Mutational analysis of an antibody Fv designed against CsoR

The target is the bacterial copper-sensing transcriptional repressor CsoR: MDSKIVHSPKHKDTLKLIKIAEGHLVGIEKMIESDRYCIDISKQILALIAILKKANTEILKRHLETCVKSAAKGENFDEKIKELESIIEYLSKGRD

The starting Fv, with heavy (HC) and light (LC) chains each numbered sequentially, is: VH: QVQLQESGPGLVKPSQTLSLTCSFSGFSISDSVDFYGWIRQPSGKGLEWLAYILLDIAINYNPSLKSRLTISKDTSKNQVSLKITSVTAADTAVYFCARSEPYLFEYWGQGTLVTVSS VL: DIQMTQSTSSLSASVGDRVTITCRASQRIRKHVAWYQQKPGKAVKLLIYYSYFLESGVPSRFSGSGSGTDYTLTISSLQQEDFATYFCQQSYGFTWTFGQGTKLEIK

Backbone model:
């Protein structure tokens, strides 16, 4: 698509996810303030965690795209790859 | 290509339970962190949000209707359903299902008319 | 419960006009506002989210703005296909309420 000049942030999809997380968090705060059933609150917290995990995945996808673009220009991309590897290693560790 | 299709009874008698089903094609509802919701519109009136479900576990209802509504998701049939108990003529409306990816209802069905009449 | 009010139920305009549709929230909602277009026989279409972001595939003549409690949808040069009903919707928290709608009619 040959688009007009559209001033969108680089991470527009991630920003969408962050904005829904903001709205969801407000809902959770209201549940806690009104002493709603704790299992219902926990379910909403788990849903918020899933939204944020998807946002993080979108950020990491953009980092990888940056690494590919740097490699195509002959720029040093090794450090960017090592940074991604450290995040992946953290995510693969069980803390439970 | 994502498509949503509402299916409903057309005519329901007062005091009965209205059951609606939304069938999805071109997309699996088990594979995403999306909101699936129901909105209705009485003839010549505005849109009224009814409910949404996220991850089979996070359910939110319109507070004015909460005691009468049940939303559920059946991943094996790729369907989302809504039940409204104790219906009256005030529940006569076009009922839409919608999918949010994420945050916004980006995909809507065509709507199905439900009439509550004796 | 957050109420969204579109005080104008119907608005008449001509092709080429600049049109502004307004929506007021009963409390501050931090730009958690979306705008939708509804035409008879067609699926409802998302136009604007988070007050000012244009949804993919929506013509650039549509724009949104606002903050706090007051939000607007603007069509910079009205086209024949833009005659429809427009709804605002808030998503601040768990209850997602719509405005009453503003019908844009040809003059």

All structures and effects on binding described here are computational predictions, not measurements.

In round 1, when HC Y103H is modeled, the complex is stabilized. The tyrosine in CDR-H3 only grazes target K16 and I20, whereas histidine lies against target G23 and H24 and hydrogen-bonds to the latter. Nearby, HC E101 gains a salt bridge to target K54 and HC P102 settles against target I20 and I51, although HC V33, F35 and A58 lose some packing. The smaller ring plausibly lets the whole loop seat better. This variant becomes the incumbent.

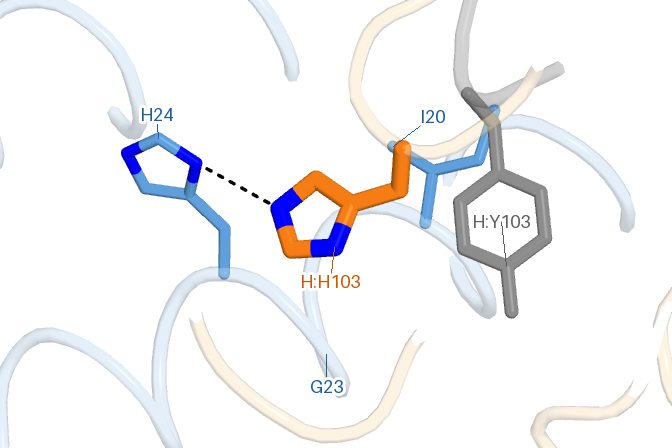
HC Y103H beside target I20, G23 and H24, with the old binder overlaid on the new pose (old side chain gray, new orange, target residues blue). These views use one predicted model apiece and draw its polar contacts as dashes; the text counts only contacts that most of the models share.

In round 2, HC I54 replaces leucine (HC L54I) alongside LC F94L/W96L, rendering the Fv a more potent binder in the prediction. HC I54 preserves the contact with target A47. In CDR-L3, LC L94 gives up target I28 but still covers H24, G27, M31 and Q44, and LC residue 96 makes no lasting contact in either form. HC A58 regains target Q44, while HC H103 leaves target G23. Reduced bulk may improve the fit, but no single mutation can be credited. All three are carried forward.

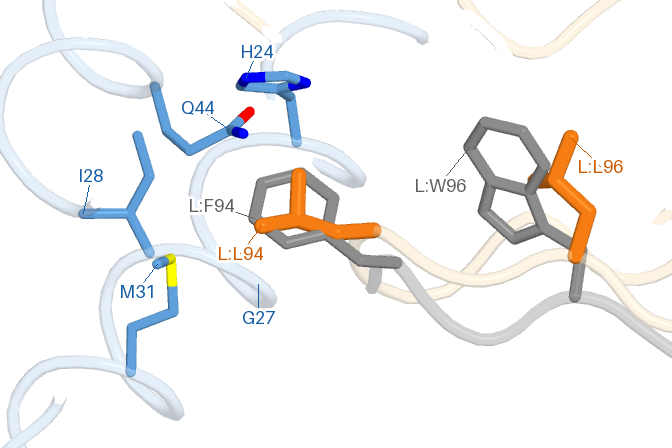
LC F94L/W96L with target H24, G27, I28, M31 and Q44.

The round 3 variant, LC Y50F/Y52P/S91D, is predicted to bind about as tightly as the incumbent. Lacking a hydroxyl, LC F50 loses the hydrogen bond to target K19 but rests against K16, K19 and I20. LC P52 meets target V6, and LC residue 91 still only brushes target G23. Gains and losses may cancel, and the incumbent stays.

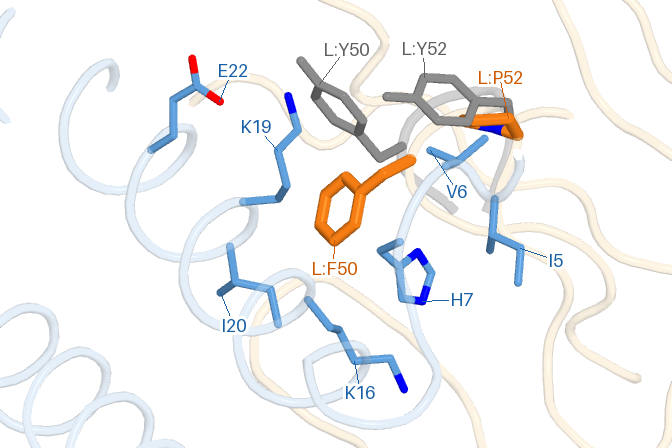
LC Y50F/Y52P with target V6, H7, K16, K19 and I20.

Round 4 concerns HC L55G/H103Y with LC R30S. The combination hurts predicted binding and is discarded. Glycine removes the CDR-H2 side chain that covers target A50, tyrosine contacts target I20 in place of H24, and serine forfeits the salt bridge from CDR-L1 to target E22. Any of these losses could contribute.

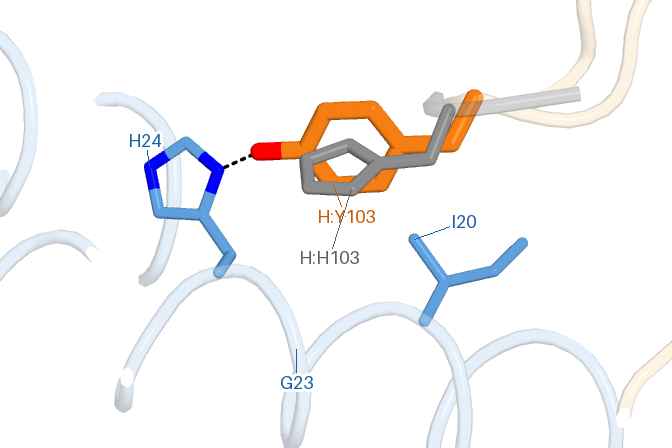
HC H103Y with target I20, G23 and H24.

When HC L55E/A58V/H103Y is applied in round 5, binding is expected to weaken greatly. HC E55 scarcely reaches target A50, a nonpolar surface that presumably suits leucine better than a carboxylate. HC V58 spreads over target K43, Q44 and A47, and HC Y103 keeps a hydrogen bond to target H24. Broader contact thus need not mean a better design, and the incumbent is retained.

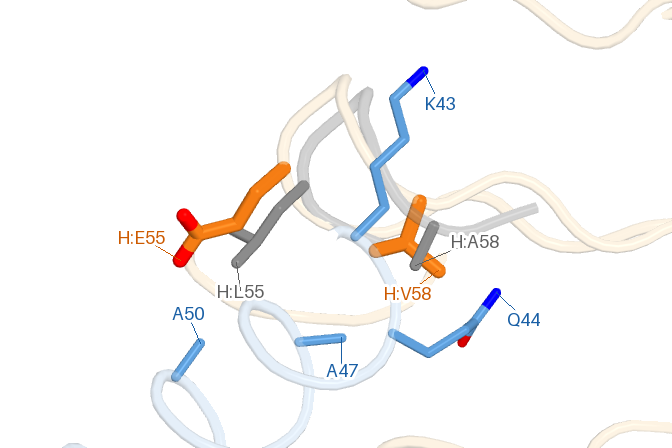
HC L55E/A58V with target K43, Q44, A47 and A50.

When LC R30M/H32R/Y49D is modeled in round 6, the complex is destabilized. LC R32 takes over the salt bridge to target E22 from LC R30. In the framework, LC D49 trades aromatic packing on target K16 for a salt bridge, but HC E106 loses its own bridge to that lysine and HC L104 leaves target I20. The new ion pairs appear merely to replace old ones at some cost in packing, and the mutations are dropped.

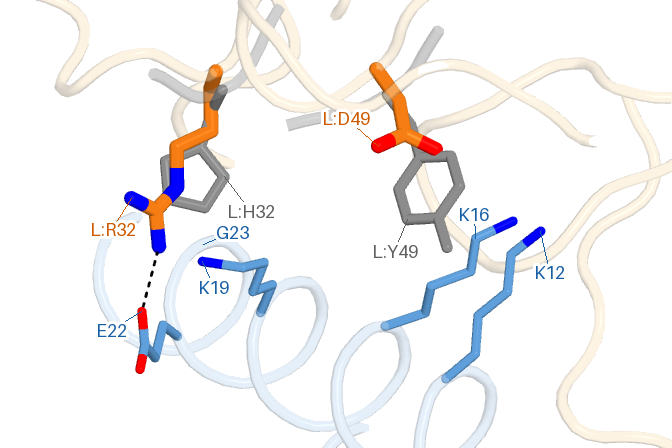
LC H32R/Y49D with target K16, K19 and E22.

In round 7, HC D56E/I57A/H103Y renders the Fv less potent in modeled binding and is rejected. HC residue 56 has no stable partner before or after. Alanine at HC 57 touches target K43 but loses the isoleucine's hydrophobic contact with target L46. HC Y103 again hydrogen-bonds to target H24, while HC A58 parts from target Q44. Either the shortened side chain or the bulkier ring could be responsible.

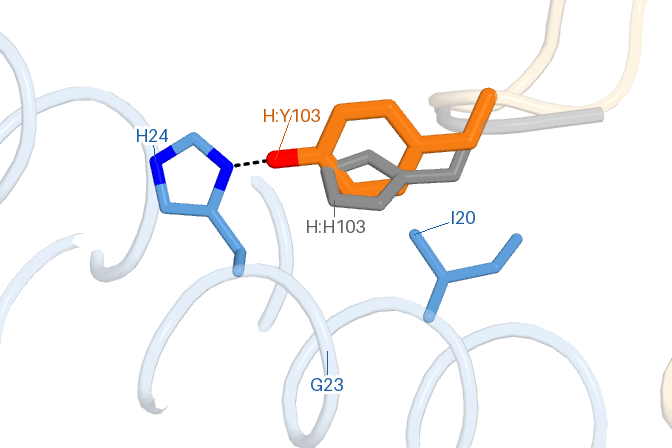
HC H103Y near target I20, G23 and H24.

The round 8 variant, HC F35M/I54L/H103Y, is computed to bind less tightly than the incumbent and is set aside. The contacts explain little: HC residue 35 remains unengaged, HC residue 54 still meets target A47, and the only loss is between HC A58 and target Q44. Since tyrosine can also bond to target H24, the advantage of histidine in round 1 probably involves its size or geometry and not that bond alone.

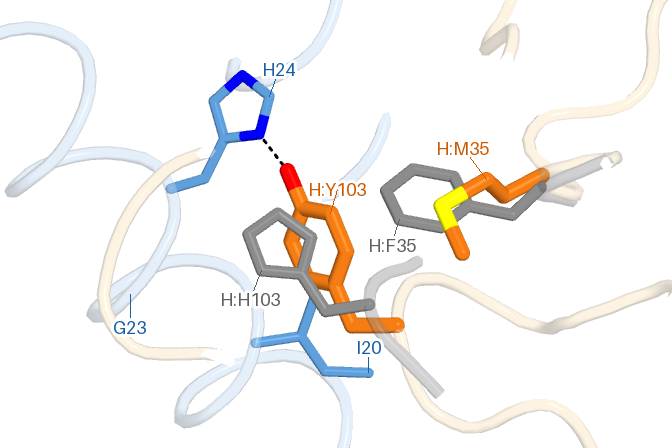
HC F35M/H103Y with target I20, G23 and H24.

Round 9 turns to LC H32D/Y49E/L94E. These mutations severely impair predicted binding and are not kept. LC D32 loses the histidine's hydrogen bond to target E22, which may repel it. LC E49 pairs with target K16 as HC E106 lets go. LC E94 reaches target R36 but abandons the patch around G27 and M31, and the backbone hydrogen bond between LC G93 and target G23 disappears. Salt bridges seem a poor exchange for this close fit.

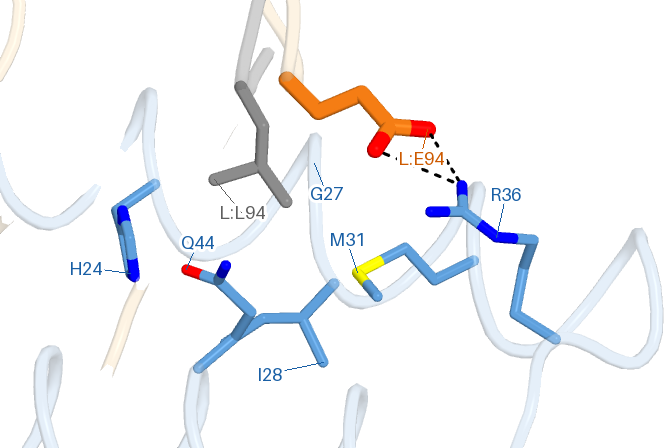
LC L94E with target H24, G27, M31, R36 and Q44.

With HC N60D/P102A/L104I in round 10, the modeled association weakens. HC D60 lacks the donor group of asparagine and loses the hydrogen bond to target Q44. In CDR-H3, HC A102 and I104 both keep target I20 but lose target I51 and K16, respectively. Each modest substitution thus removes an interaction, and the incumbent stands.

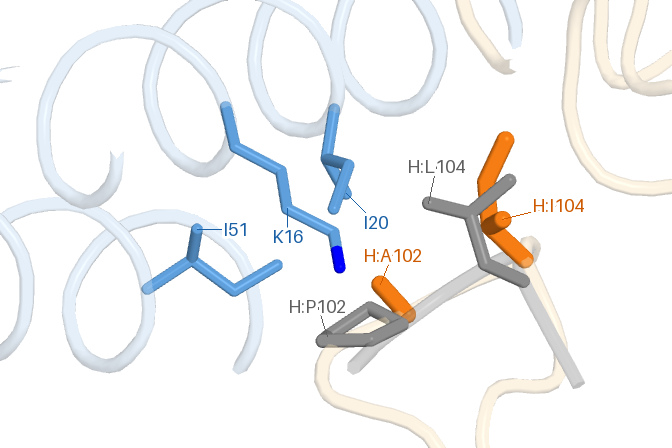
HC P102A/L104I with target K16, I20 and I51.

When HC S32P is modeled in round 11, the complex is essentially unaffected. Neither residue makes a persistent target contact, and CDR-H1 apparently tolerates the more rigid proline. The mutation is not adopted.

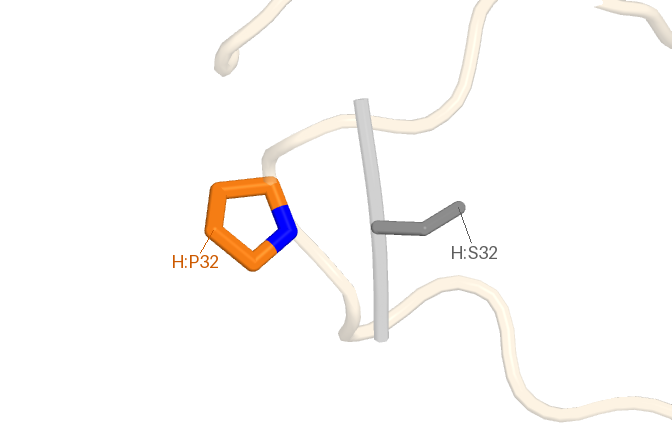
HC S32P, with the old binder overlaid on the new pose and no target residue near enough to draw.

In round 12, LC Y92L leaves predicted binding potency about the same. Leucine rests on target V26 as tyrosine does, which suggests that this contact needs a hydrophobic surface but neither the ring nor the hydroxyl. The incumbent keeps its tyrosine.

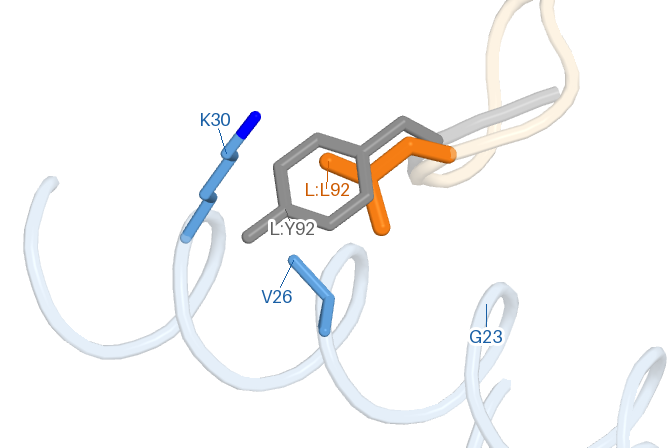
LC Y92L with target G23, V26 and K30.

The round 13 variant, HC A58V/H103T with LC G93L, is predicted to bind far less tightly than the incumbent. HC T103 loses target H24, perhaps for lack of reach, and HC P102 slips off target I20. HC V58 contacts target K43 and A47 instead of Q44. LC L93 touches target K30 but loses the backbone bond to target G23, a close approach that may require glycine. None of the mutations is retained.

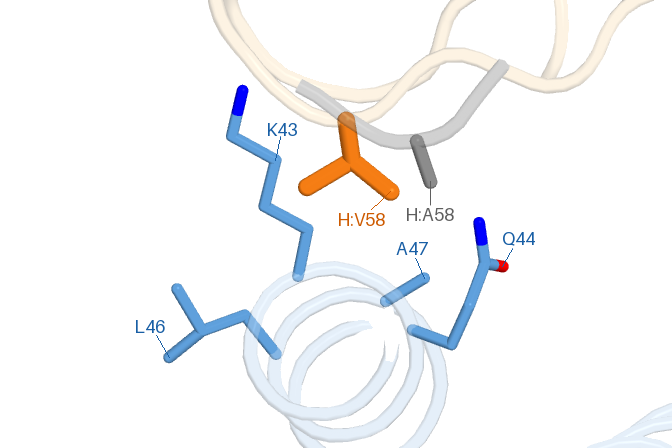
HC A58V with target K43, Q44, L46 and A47.

Round 14 examines HC H103Y with LC R30H/Y52H. The set reduces computed binding and is discarded. Tyrosine maintains the bond to target H24, and LC residue 52 loses only a glancing contact with target H7. Target E22, however, loses both its salt bridge from LC R30 and its hydrogen bond from LC H32, which may add to the cost of reversing round 1.

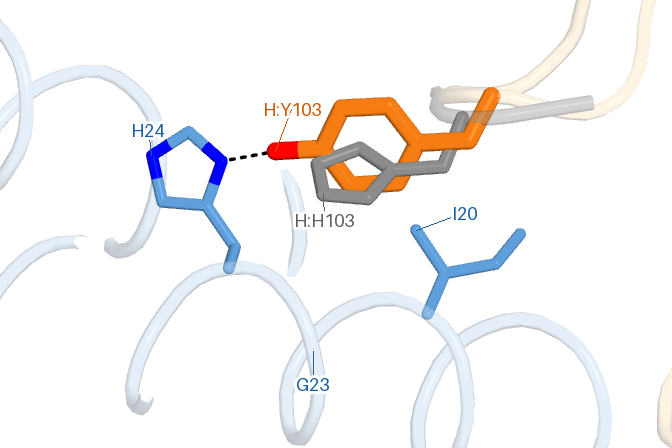
HC H103Y alongside target I20, G23 and H24.

When LC R30K/F53L/G93H is applied in round 15, binding is expected to weaken. Despite conserving the charge, LC K30 does not sustain the bridge to target E22. LC L53 keeps target H7 but loses target L15. LC H93, like leucine before it, loses the backbone bond to target G23, consistent with a need for glycine. The incumbent is unchanged.

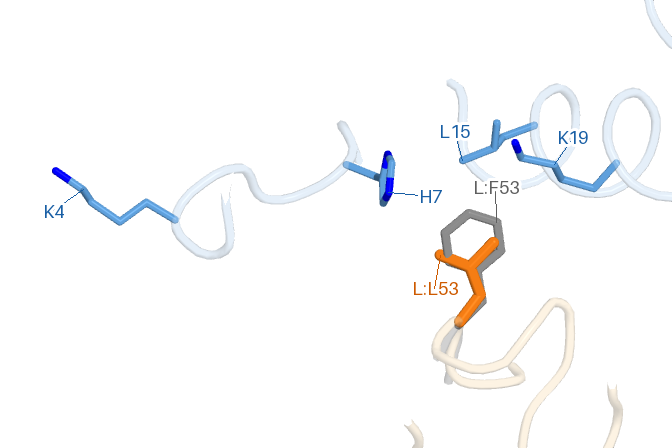
LC F53L with target K4, H7, L15 and K19.

When HC V33T/Y36D and LC F53M are modeled together in round 16, the complex is stabilized. Threonine, similar in shape to valine, preserves the CDR-H1 packing against target A50 and K54 and adds a hydrogen bond to the lysine. The flexible LC M53 keeps target L15 and exchanges target H7 for K12. HC residue 36 has no steady contact in either form. The added bond is a plausible cause, though it is not tested alone. This variant becomes the incumbent.

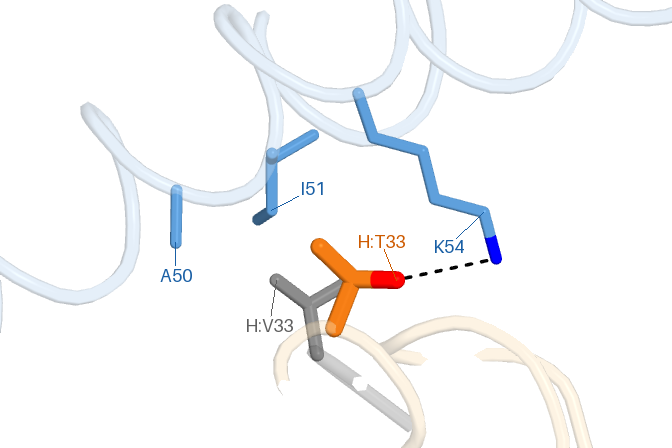
HC V33T with target A50, I51 and K54.

In round 17, HC T33E/E101A with LC L94N renders the Fv less potent in predicted binding and is rejected. Target K54 loses both the threonine's hydrogen bond and the salt bridge from HC E101, and HC E33 hardly engages it despite its complementary charge. LC N94 hydrogen-bonds to target H24 but no longer covers target M31 and Q44, again suggesting that a nonpolar side chain suits this patch.

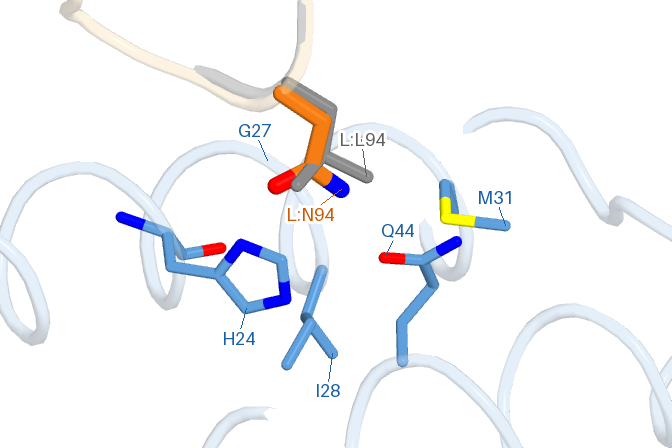
LC L94N with target H24, G27, M31 and Q44.

The best design overall is that of round 16, carrying HC V33T/Y36D/L54I/Y103H and LC F53M/F94L/W96L. It is predicted to bind far better than the starting Fv, with moderate confidence in the modeled interface.

Its sequence is: VH: QVQLQESGPGLVKPSQTLSLTCSFSGFSISDSTDFDGWIRQPSGKGLEWLAYIILDIAINYNPSLKSRLTISKDTSKNQVSLKITSVTAADTAVYFCARSEPHLFEYWGQGTLVTVSS VL: DIQMTQSTSSLSASVGDRVTITCRASQRIRKHVAWYQQKPGKAVKLLIYYSYMLESGVPSRFSGSGSGTDYTLTISSLQQEDFATYFCQQSYGLTLTFGQGTKLEIK

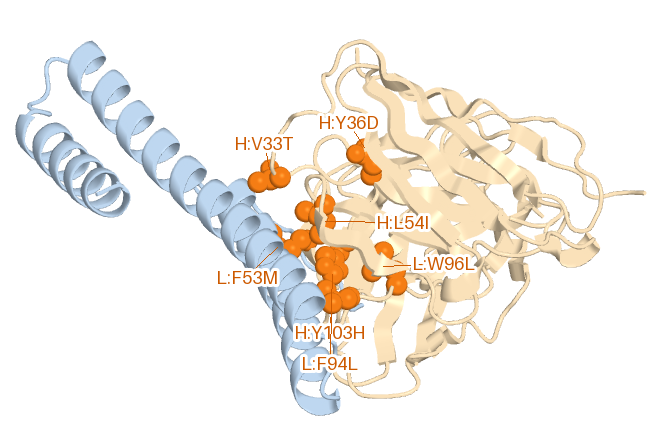
The final complex, with the target pale blue, the binder pale orange and side chains that differ from the start as orange spheres.

On this largely helical surface of CsoR, the predictions favor compact packing supported by well-placed polar groups. The clearest preference, and the only gain isolated by a single mutation, is histidine over tyrosine at HC 103, facing target H24. Around it, HC P102 and L104 cover target I20, while HC T33, D34 and E101 offer target K54 a hydroxyl and carboxylates. CDR-H2 lays aliphatic HC I54, L55 and I57 along target L46, A47 and A50, and the amide of HC N60 and the backbone of HC I59 bond to target Q44. In the light chain, the predictions favor glycine at LC 93 against target G23, leucine at LC 94 over target G27 and M31, and hydrophobic residues at LC 53 and 92 for target L15 and V26. Target K16 is held by the ring of LC Y49 and the charges of HC E106 and LC E55.

The predictions disfavor charged or polar replacements at HC 55 and LC 94, bulky residues at LC 93, truncation of the CDR-H2 hydrophobic side chains, replacement of LC R30 or H32 near target E22, and an extra acid competing for target K16. Because these cautions come from combined mutations, the contribution of each remains an inference.